# Shaping a minibinder against a Streptomyces DUF6461 protein

Our target was a DUF6461 domain-containing protein from Streptomyces, or possibly one domain of it: MTYMKGRTPCEFLARLGVTRYPDQEGLRGLSLTRWTDPLDIEDHWQFIGATQVLGRDGPWSLAVELNGWIGDSSKYMEPVPTATRALSHYQNASGRTSFNWWTDSELRTTFEWPRKRRGSTPGDLVEVMQRVGFDLSLQGQEVGQPGRLALAEELSGVRVTAELLANSSYACWPW

We began with this 72-residue minibinder: SKELKNFLNDIVFIMAQFIPDPKIRKELIDFADKLVEEIGIFTEKDVEKALKKKLRELGLEDLIPFVEVSNN

A model of the two together, with the target as the first chain:
């Protein structure tokens, strides 16, 4: 999932440079669209949907990818969060996770393993990570994606729930 | 139906992100895989009912919105 401060879903997706697609209702609508669109010669294609959510400091855009990693790629994300903040967190099928924190198109903090932080200011999130329950010791148990959801909520004020994801209206783009 | 099978595969991937316990996560994934294998003999209401029951058994009631199929 990718969270962007202050941009509309359409503005966010347009900055990724992808083709606009009709809005879809709920995760089921987004899923049906990704499996029925004949635009690609592959069995399926990556699909990203975005919806507006309310954060602590005003509106954010929340993007969901049903089998994609666009928001985890600096190649696609670097031009996107100009003059604002963004964050993303992803988990693959093997349970491997990532978290990315952006300010003004600068990747400030990024980590796969919470103890092995990278970016221009890799220490900036340490206090908030500990506050939401990350154990940064060498013996610390990995908190997984639920810990990254909590970190994202603390940084944005956006609480992602099943009700939110299932029932939102999505602006969506084939990739 | 193929549509329901595809949707179930998509939502299991998303639901797994909310489950910290690897044993509970694996149990849900295994249950969903069994449902997908037998999907042709179930209605959408049957699949929804079975998934809701399983989520409640696992203590995952807050994930129920993911498996609700609109039929209204």
């Amino acid at each position: 999932m990718t969270y962007m401060k202050g941009r509309t879903p359409c503005e966010f997706l347009a900055r990724l440079g992808v083709t606009r697609y009709p809005d879809q209702e709920g995760l089921r609508g987004l899923s049906l669209t990704r499996w029925t669109d004949p635009l690609d010669i592959e069995d399926h294609w990556q699909f990203i949907g975005a919806t507006q959510v309310l954060g602590r400091d005003g509106p954010w855009s929340l993007a969901v990818e049903l089998n994609g990693w666009i928001g985890d790629s600096s190649k696609y994300m670097e031009p996107v969060p100009t003059a604002t903040r963004a964050l993303s967190h992803y988990q693959n099928a093997s349970g491997r996770t990532s978290f990315n924190w952006w300010t003004d198109s600068e990747l400030r903090t990024t980590f796969e393993w919470p103890r092995k932080r990278r970016g221009s200011t890799p220490g900036d999130l340490v206090e908030v990570m500990q506050r939401v329950g990350f154990d940064l010791s060498l013996q610390g148990q990995e908190v997984g994606q639920p810990g990254r959801l909590a970190l994202a909520e603390e940084l944005s004020g956006v609480r992602v729930t099943a009700e939110l994801l299932a029932n939102s209206s999505y602006a969506c783009w084939p990739w | 139906s193929k549509e329901l099978k595809n949707f179930l595969n998509d939502i299991v991937f998303i639901m797994a992100q909310f489950i910290p316990d690897p044993k509970i996560r694996k149990e849900l994934i295994d249950f969903a895989d069994k449902l997908v294998e037998e999907i042709g003999i179930f209605t959408e209401k049957d699949v929804e009912k079975a998934l809701k029951k399983k989520l409640r058994e696992l203590g995952l009631e807050d994930l129920i919105p993911f498996v609700e199929v609109s039929n209204n």

The site ran from a target helix bearing Leu27, Arg28, Ser31 and Trp35, across to a strand and turn at Gln91 to Ala93, and included a hydrophobic patch around Leu149 and Leu165. The binder's first helix lay across it.

Every structure and binding effect here was predicted by computation, and none is an experimental finding. In each round, a script made substitutions in the best binder so far, which I'll call the template.

## The first helix and its neighboring loop

Round 1 made P20A, V36F and D46E. Only the binder's Pro20, in the loop, had a steady partner, target Pro146. The set was likely a wash. Ala20 kept that contact, suggesting the proline ring was dispensable.

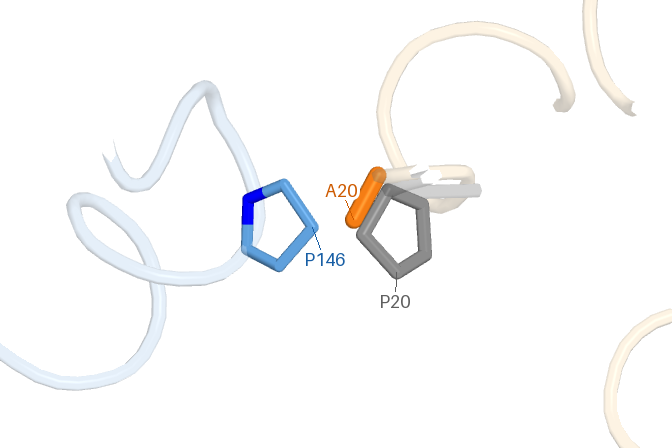
P20A beside target Pro146, with the old side chain gray, the new one orange and target residues blue. In every panel, a dashed line is a polar contact in that particular model; the text counts only contacts that most of the models share.

Round 2 made N6G, F7V and I41K. Binder Asn6 had rested on target Trp35 and Phe7 on target Arg28, while Ile41 had no lasting partner. This variant was predicted to engage the target more strongly, and became the template. Gly6 hydrogen-bonded through its backbone to Trp35, and Val7 met target Arg28, Ser31 and Leu32. Smaller side chains may have let the helices settle together.

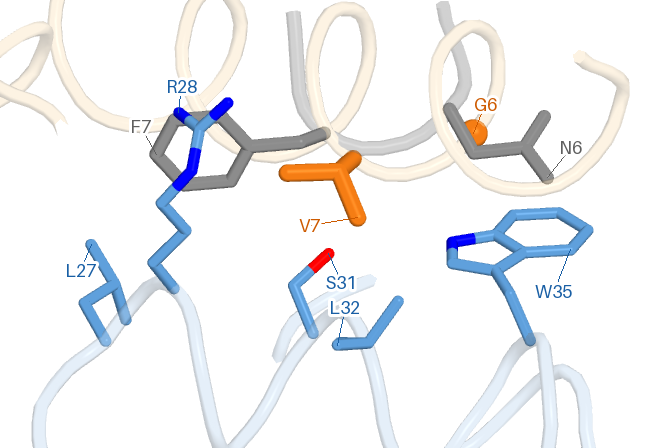
F7V and N6G near target Arg28, Ser31, Leu32 and Trp35.

Round 3 made F13Y, A16G and I19V, where the binder only grazed target Leu66, Gln91 and Pro146. Assessed computationally, it performed like the template, which stayed. Tyr13 and Gly16 remained marginal and Val19 had no steady contact, so perhaps little was at stake.

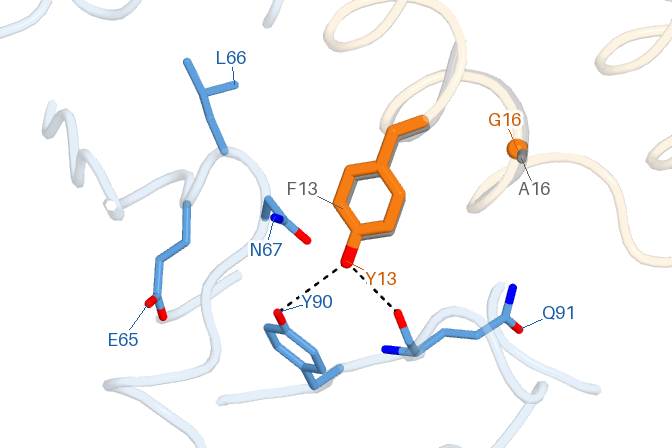
F13Y and A16G near target Glu65, Leu66, Asn67 and Gln91.

Round 4 made E3L, D10A and Q17H. Binder Glu3 had leaned on target Trp35 and Thr36, and Gln17 had hydrogen-bonded to target Gln145. Asp10 had hydrogen bonds to target Ser31 and Trp35, plus a salt bridge to Arg34. With these substitutions, the modelled binder held the target far less firmly, and no reliable pose emerged. I suspect the lost Asp10 carboxylate, though that was never isolated.

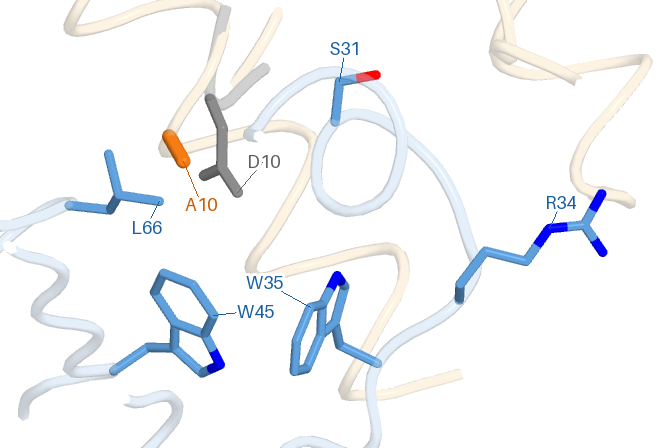
D10A among target Ser31, Arg34, Trp35 and Leu66.

## Between the target's helix and its strand

Round 5 made V7T, I11L and A16I. Binder Val7 had sat against target Arg28, Ser31 and Leu32, and Ile11 against Leu27, while Ala16 brushed Gln91. The set was a predicted improvement and became the template. Thr7 loosened, Leu11 kept its partner, and Ile16 reached target Asn92 and Ala93, with a backbone hydrogen bond to Gln91. Binder Phe13 also settled onto target Leu66 and Asn67. This broader footprint plausibly helped.

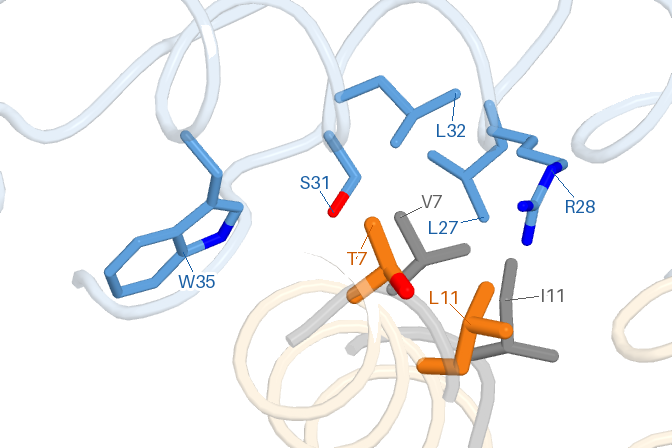
V7T and I11L beside target Leu27, Arg28, Ser31 and Leu32.

Round 6 made T7V, I16V and I24T. Binder Thr7 had skimmed the target helix, Ile16 had engaged target Gln91 to Ala93, and Ile24 had no steady partner. This variant's predicted binding matched the template's, so it was set aside. Val7 regained target Ser31 and Leu32, while Val16 kept only the backbone bond, possibly an even trade.

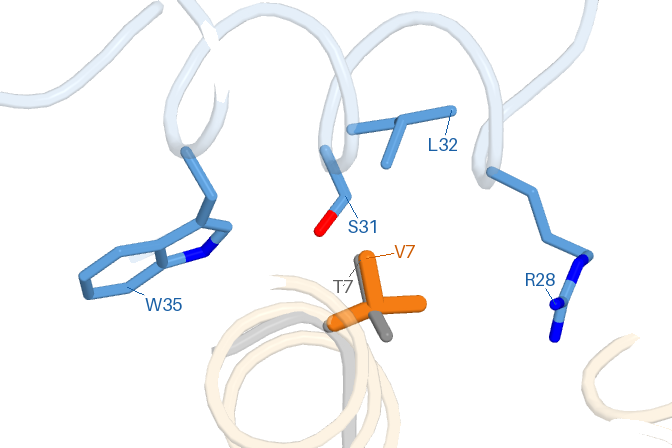
T7V facing target Arg28, Ser31, Leu32 and Trp35.

Round 7 made T7V and I16V from the same template, now with I29V in the second helix, where binder Ile29 touched target Ala93. In the predictions, this binder outperformed the template and replaced it. Val7 again met target Ser31 and Leu32, but Val16 now retained Asn92 and Ala93 as Val29 eased away. Either Val29 made room, or Thr24 had previously masked a gain.

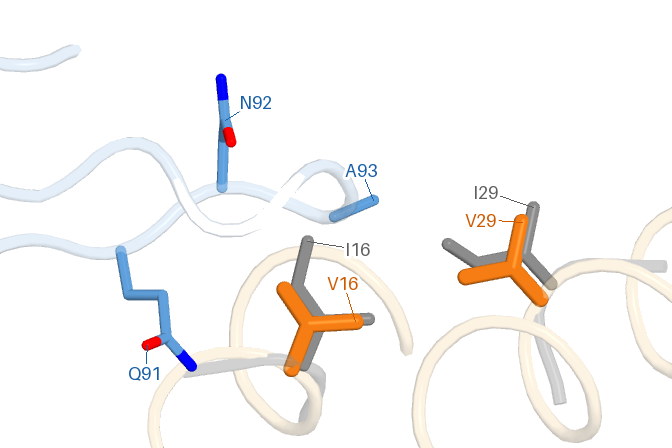
I16V and I29V around target Gln91, Asn92 and Ala93.

Round 8 made V7L, F13W and V29F. Binder Val7 had met target Ser31 and Leu32, Phe13 had covered the target's Leu66 to Gly68 loop, and Val29 had grazed Ala93. With these larger residues, the predicted hold was far weaker. Leu7 shifted toward target Arg28, Trp13 toward Trp69 and Asn92, and Phe29 onto Ala93. Binder Val16 lost its packing, perhaps crowded out.

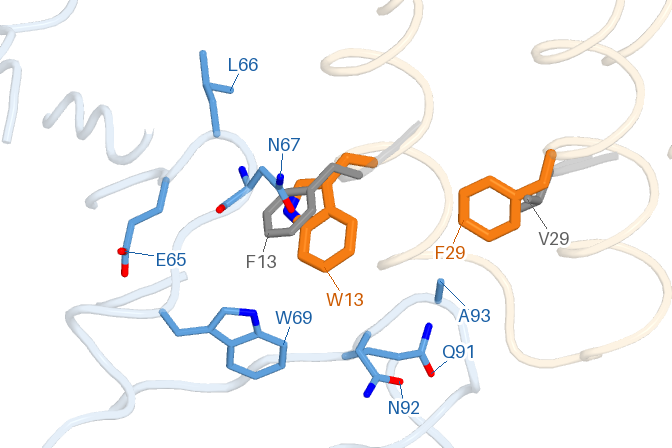
F13W and V29F near target Asn67, Trp69, Asn92 and Ala93.

## The hydrophobic patch and the edges of the site

Round 9 made I14L, V16T and F18A. Binder Ile14 had touched target Leu27, Val16 the strand and turn, and Phe18 target Met1, Leu149, Val160 and Leu165. This was likely a major setback, with no trustworthy pose to inspect. Alanine probably could not fill the space left by the phenyl ring, though the other substitutions may have contributed.

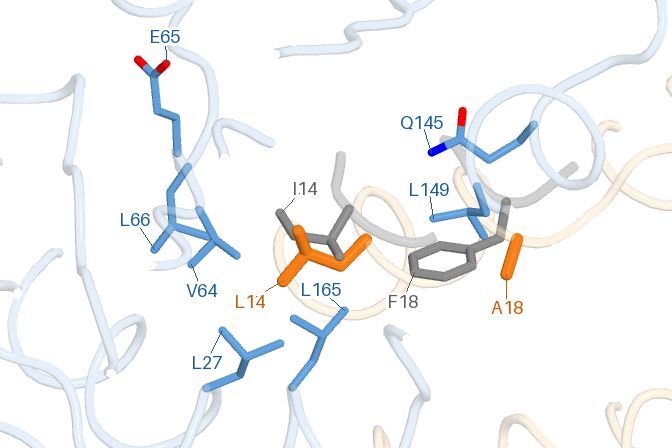
F18A and I14L among target Leu27, Leu149 and Leu165.

Round 10 made E3K, D62F and L63F. Binder Glu3 had touched target Thr36, while Asp62 and Leu63, in the fourth helix, grazed target Ala162. The variant was predicted to engage far less strongly than the template. Lys3 added target Trp35 and Phe62 met Thr161 and Ala162, but binder Val16 and Gln17 lost packing on the strand. Those contacts hardly explained so large a drop.

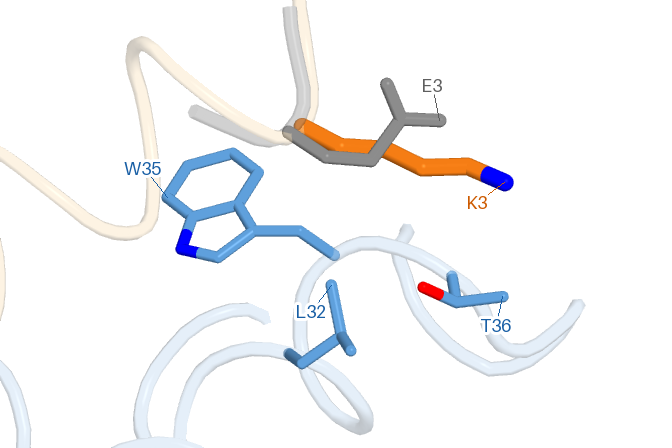
E3K beside target Leu32, Trp35 and Thr36.

Round 11 made E3M, V7L and F66I. Binder Glu3 and Val7 had lined the target helix, and Phe66 had spanned target Leu27, Ala162 and Leu165. As modelled, the binder underperformed the template. Met3 added target Leu32, Leu7 traded Ser31 for Arg28, and Ile66 lost Leu165. Poorer fit at either 7 or 66 could have been responsible.

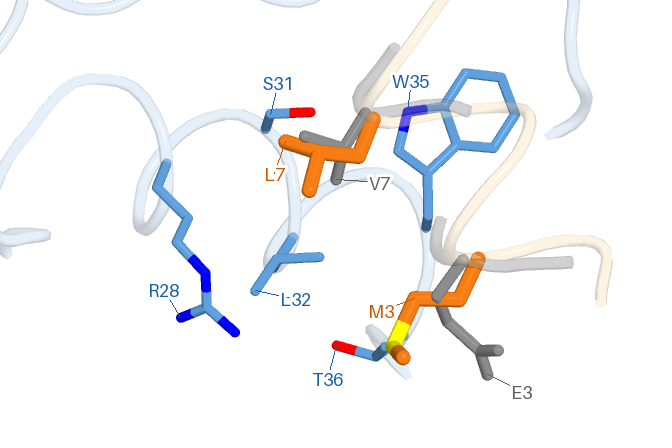
V7L and E3M along target Arg28, Ser31, Leu32 and Thr36.

## Along the first helix to the target's loops

Round 12 made G6Q, F13L and R25T. Binder Gly6 had bonded to target Trp35, Phe13 had covered the Leu66 loop, and Arg25 had hydrogen-bonded to target Ala93's backbone. With these, the computed hold was less firm. Gln6 and Thr25 touched the same partners without the hydrogen bonds, and Leu13 made no steady contact. Any of these losses might have mattered.

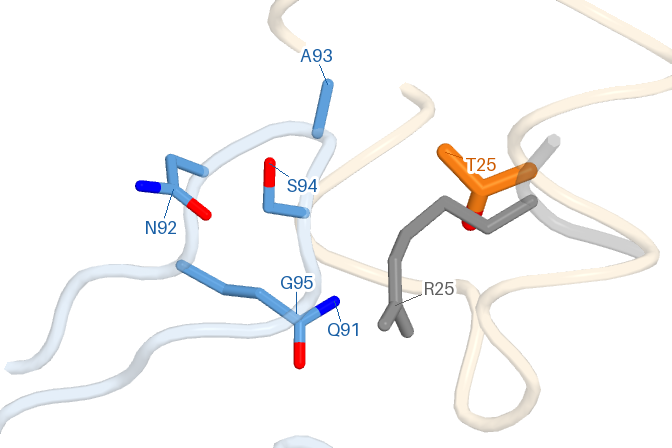
R25T beside target Gln91 through Gly95.

Round 13 made E3Q, I14P and D62E, at residues touching target Thr36, Leu27 and, faintly, Ala162. The prediction was a large setback. Those contacts survived, but packing on target Arg34, Leu66 and Asn92 slipped. Proline lacks the backbone hydrogen a helix relies on, so it may have distorted the binder's first helix.

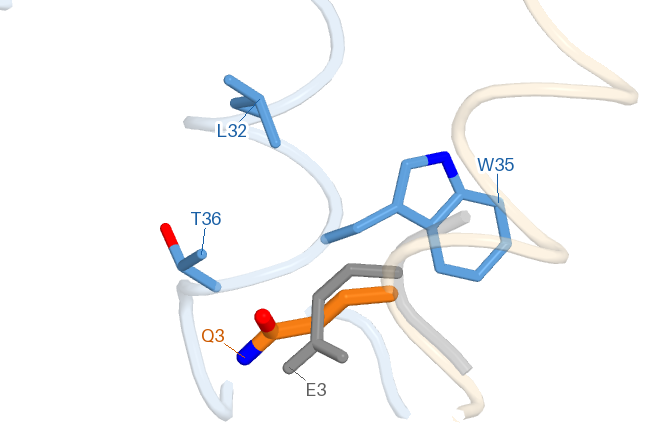
E3Q near target Leu32, Trp35 and Thr36.

Round 14 made F13W, P20S and R25K, whose original residues met the target's Leu66 loop, Pro146 and Ala93, respectively. The variant was expected to engage less strongly than the template. Ser20 kept its partner, Lys25 lost the hydrogen bond, and Trp13 moved onto target Gln91 to Ala93. As in round 8, binder Val16 lost its packing, suggesting that tryptophan competed for that surface.

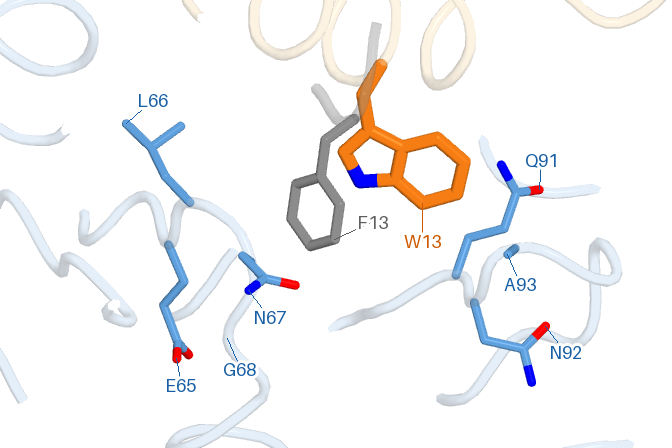
F13W between target Leu66 to Gly68 and Gln91 to Ala93.

## Where the first and fourth helices meet the target

Round 15 made V7F, P20Y and F66L. Binder Val7 had touched target Ser31 and Leu32, Pro20 had touched Pro146, and Phe66 had bridged Leu27, Ala162 and Leu165. On computed binding, the design fell below the template. Phe7 added target Arg28 and Tyr20 kept Pro146, but Leu66 retained only Ala162, apparently lacking the ring's reach.

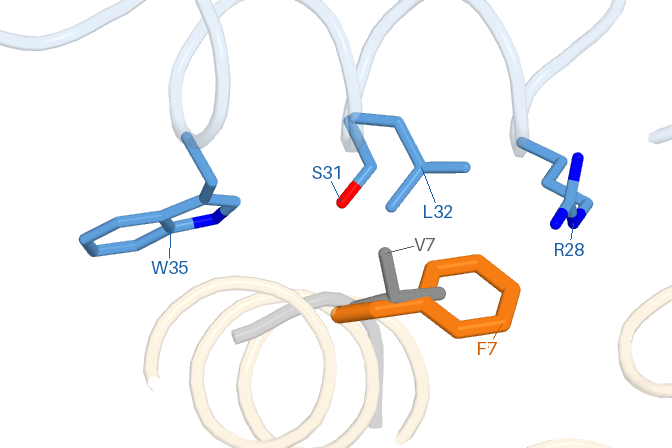
V7F against target Arg28, Ser31, Leu32 and Trp35.

Round 16 made E3I, G6N and F66L, at residues that had met target Thr36, Trp35 and the hydrophobic patch. With these, the binder was predicted to hold less firmly. Ile3 kept its partner, Asn6 touched Trp35 without the backbone bond, and Leu66 met target Ala162 and Ala166. Target Leu27 and Leu165 again went out of its reach, a plausible cost.

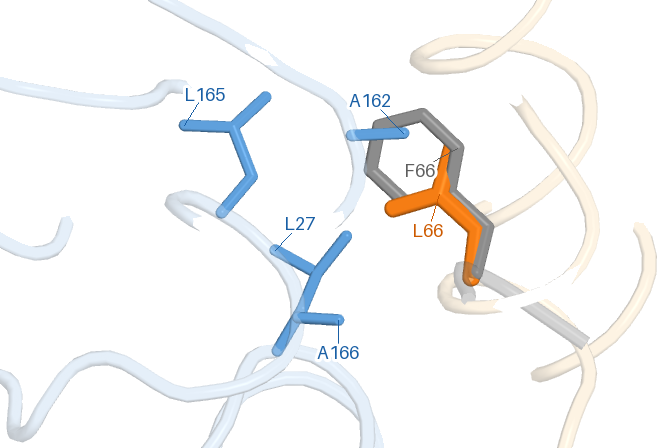
F66L among target Leu27, Ala162, Leu165 and Ala166.

## The interface as a whole

The best design came from round 7. It carried N6G, F7V, I11L, A16V, I29V and I41K, and was predicted to bind far better than the start: SKELKGVLNDLVFIMVQFIPDPKIRKELVDFADKLVEEIGKFTEKDVEKALKKKLRELGLEDLIPFVEVSNN

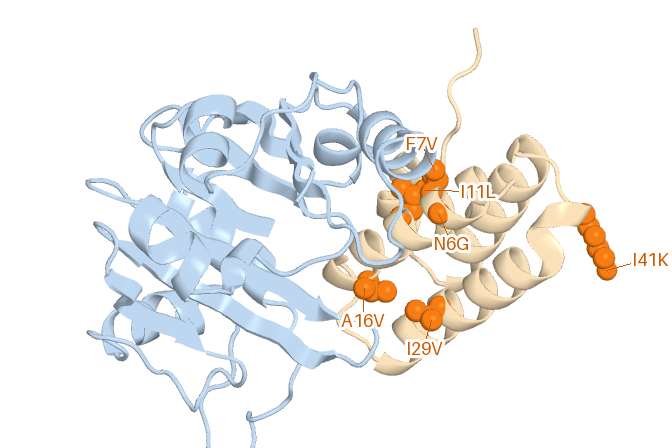
The final complex, target pale blue and binder pale orange, with side chains that differ from the start as orange spheres.

So what did this target want? Substitutions always came in groups, so my assignments are inferences. Against the target helix, the predictions favored a compact binder face of Gly6 and Val7, the Asp10 carboxylate, and aliphatic residues at 11 and 14, with binder Glu44 pairing with target Arg28. At the strand and turn, they favored a modest hydrophobic residue at 16 and a hydrogen-bonding Arg25. They also favored phenylalanine at 13 for the target's Leu66 loop, and at 18 and 66 for its hydrophobic patch.

They disfavored designs with bulk at 7, tryptophan or leucine at 13, an aliphatic residue at 66, or a replacement for Glu3. Designs with alanine at 10 or 18, or proline within the first helix, were among those predicted to fare worst.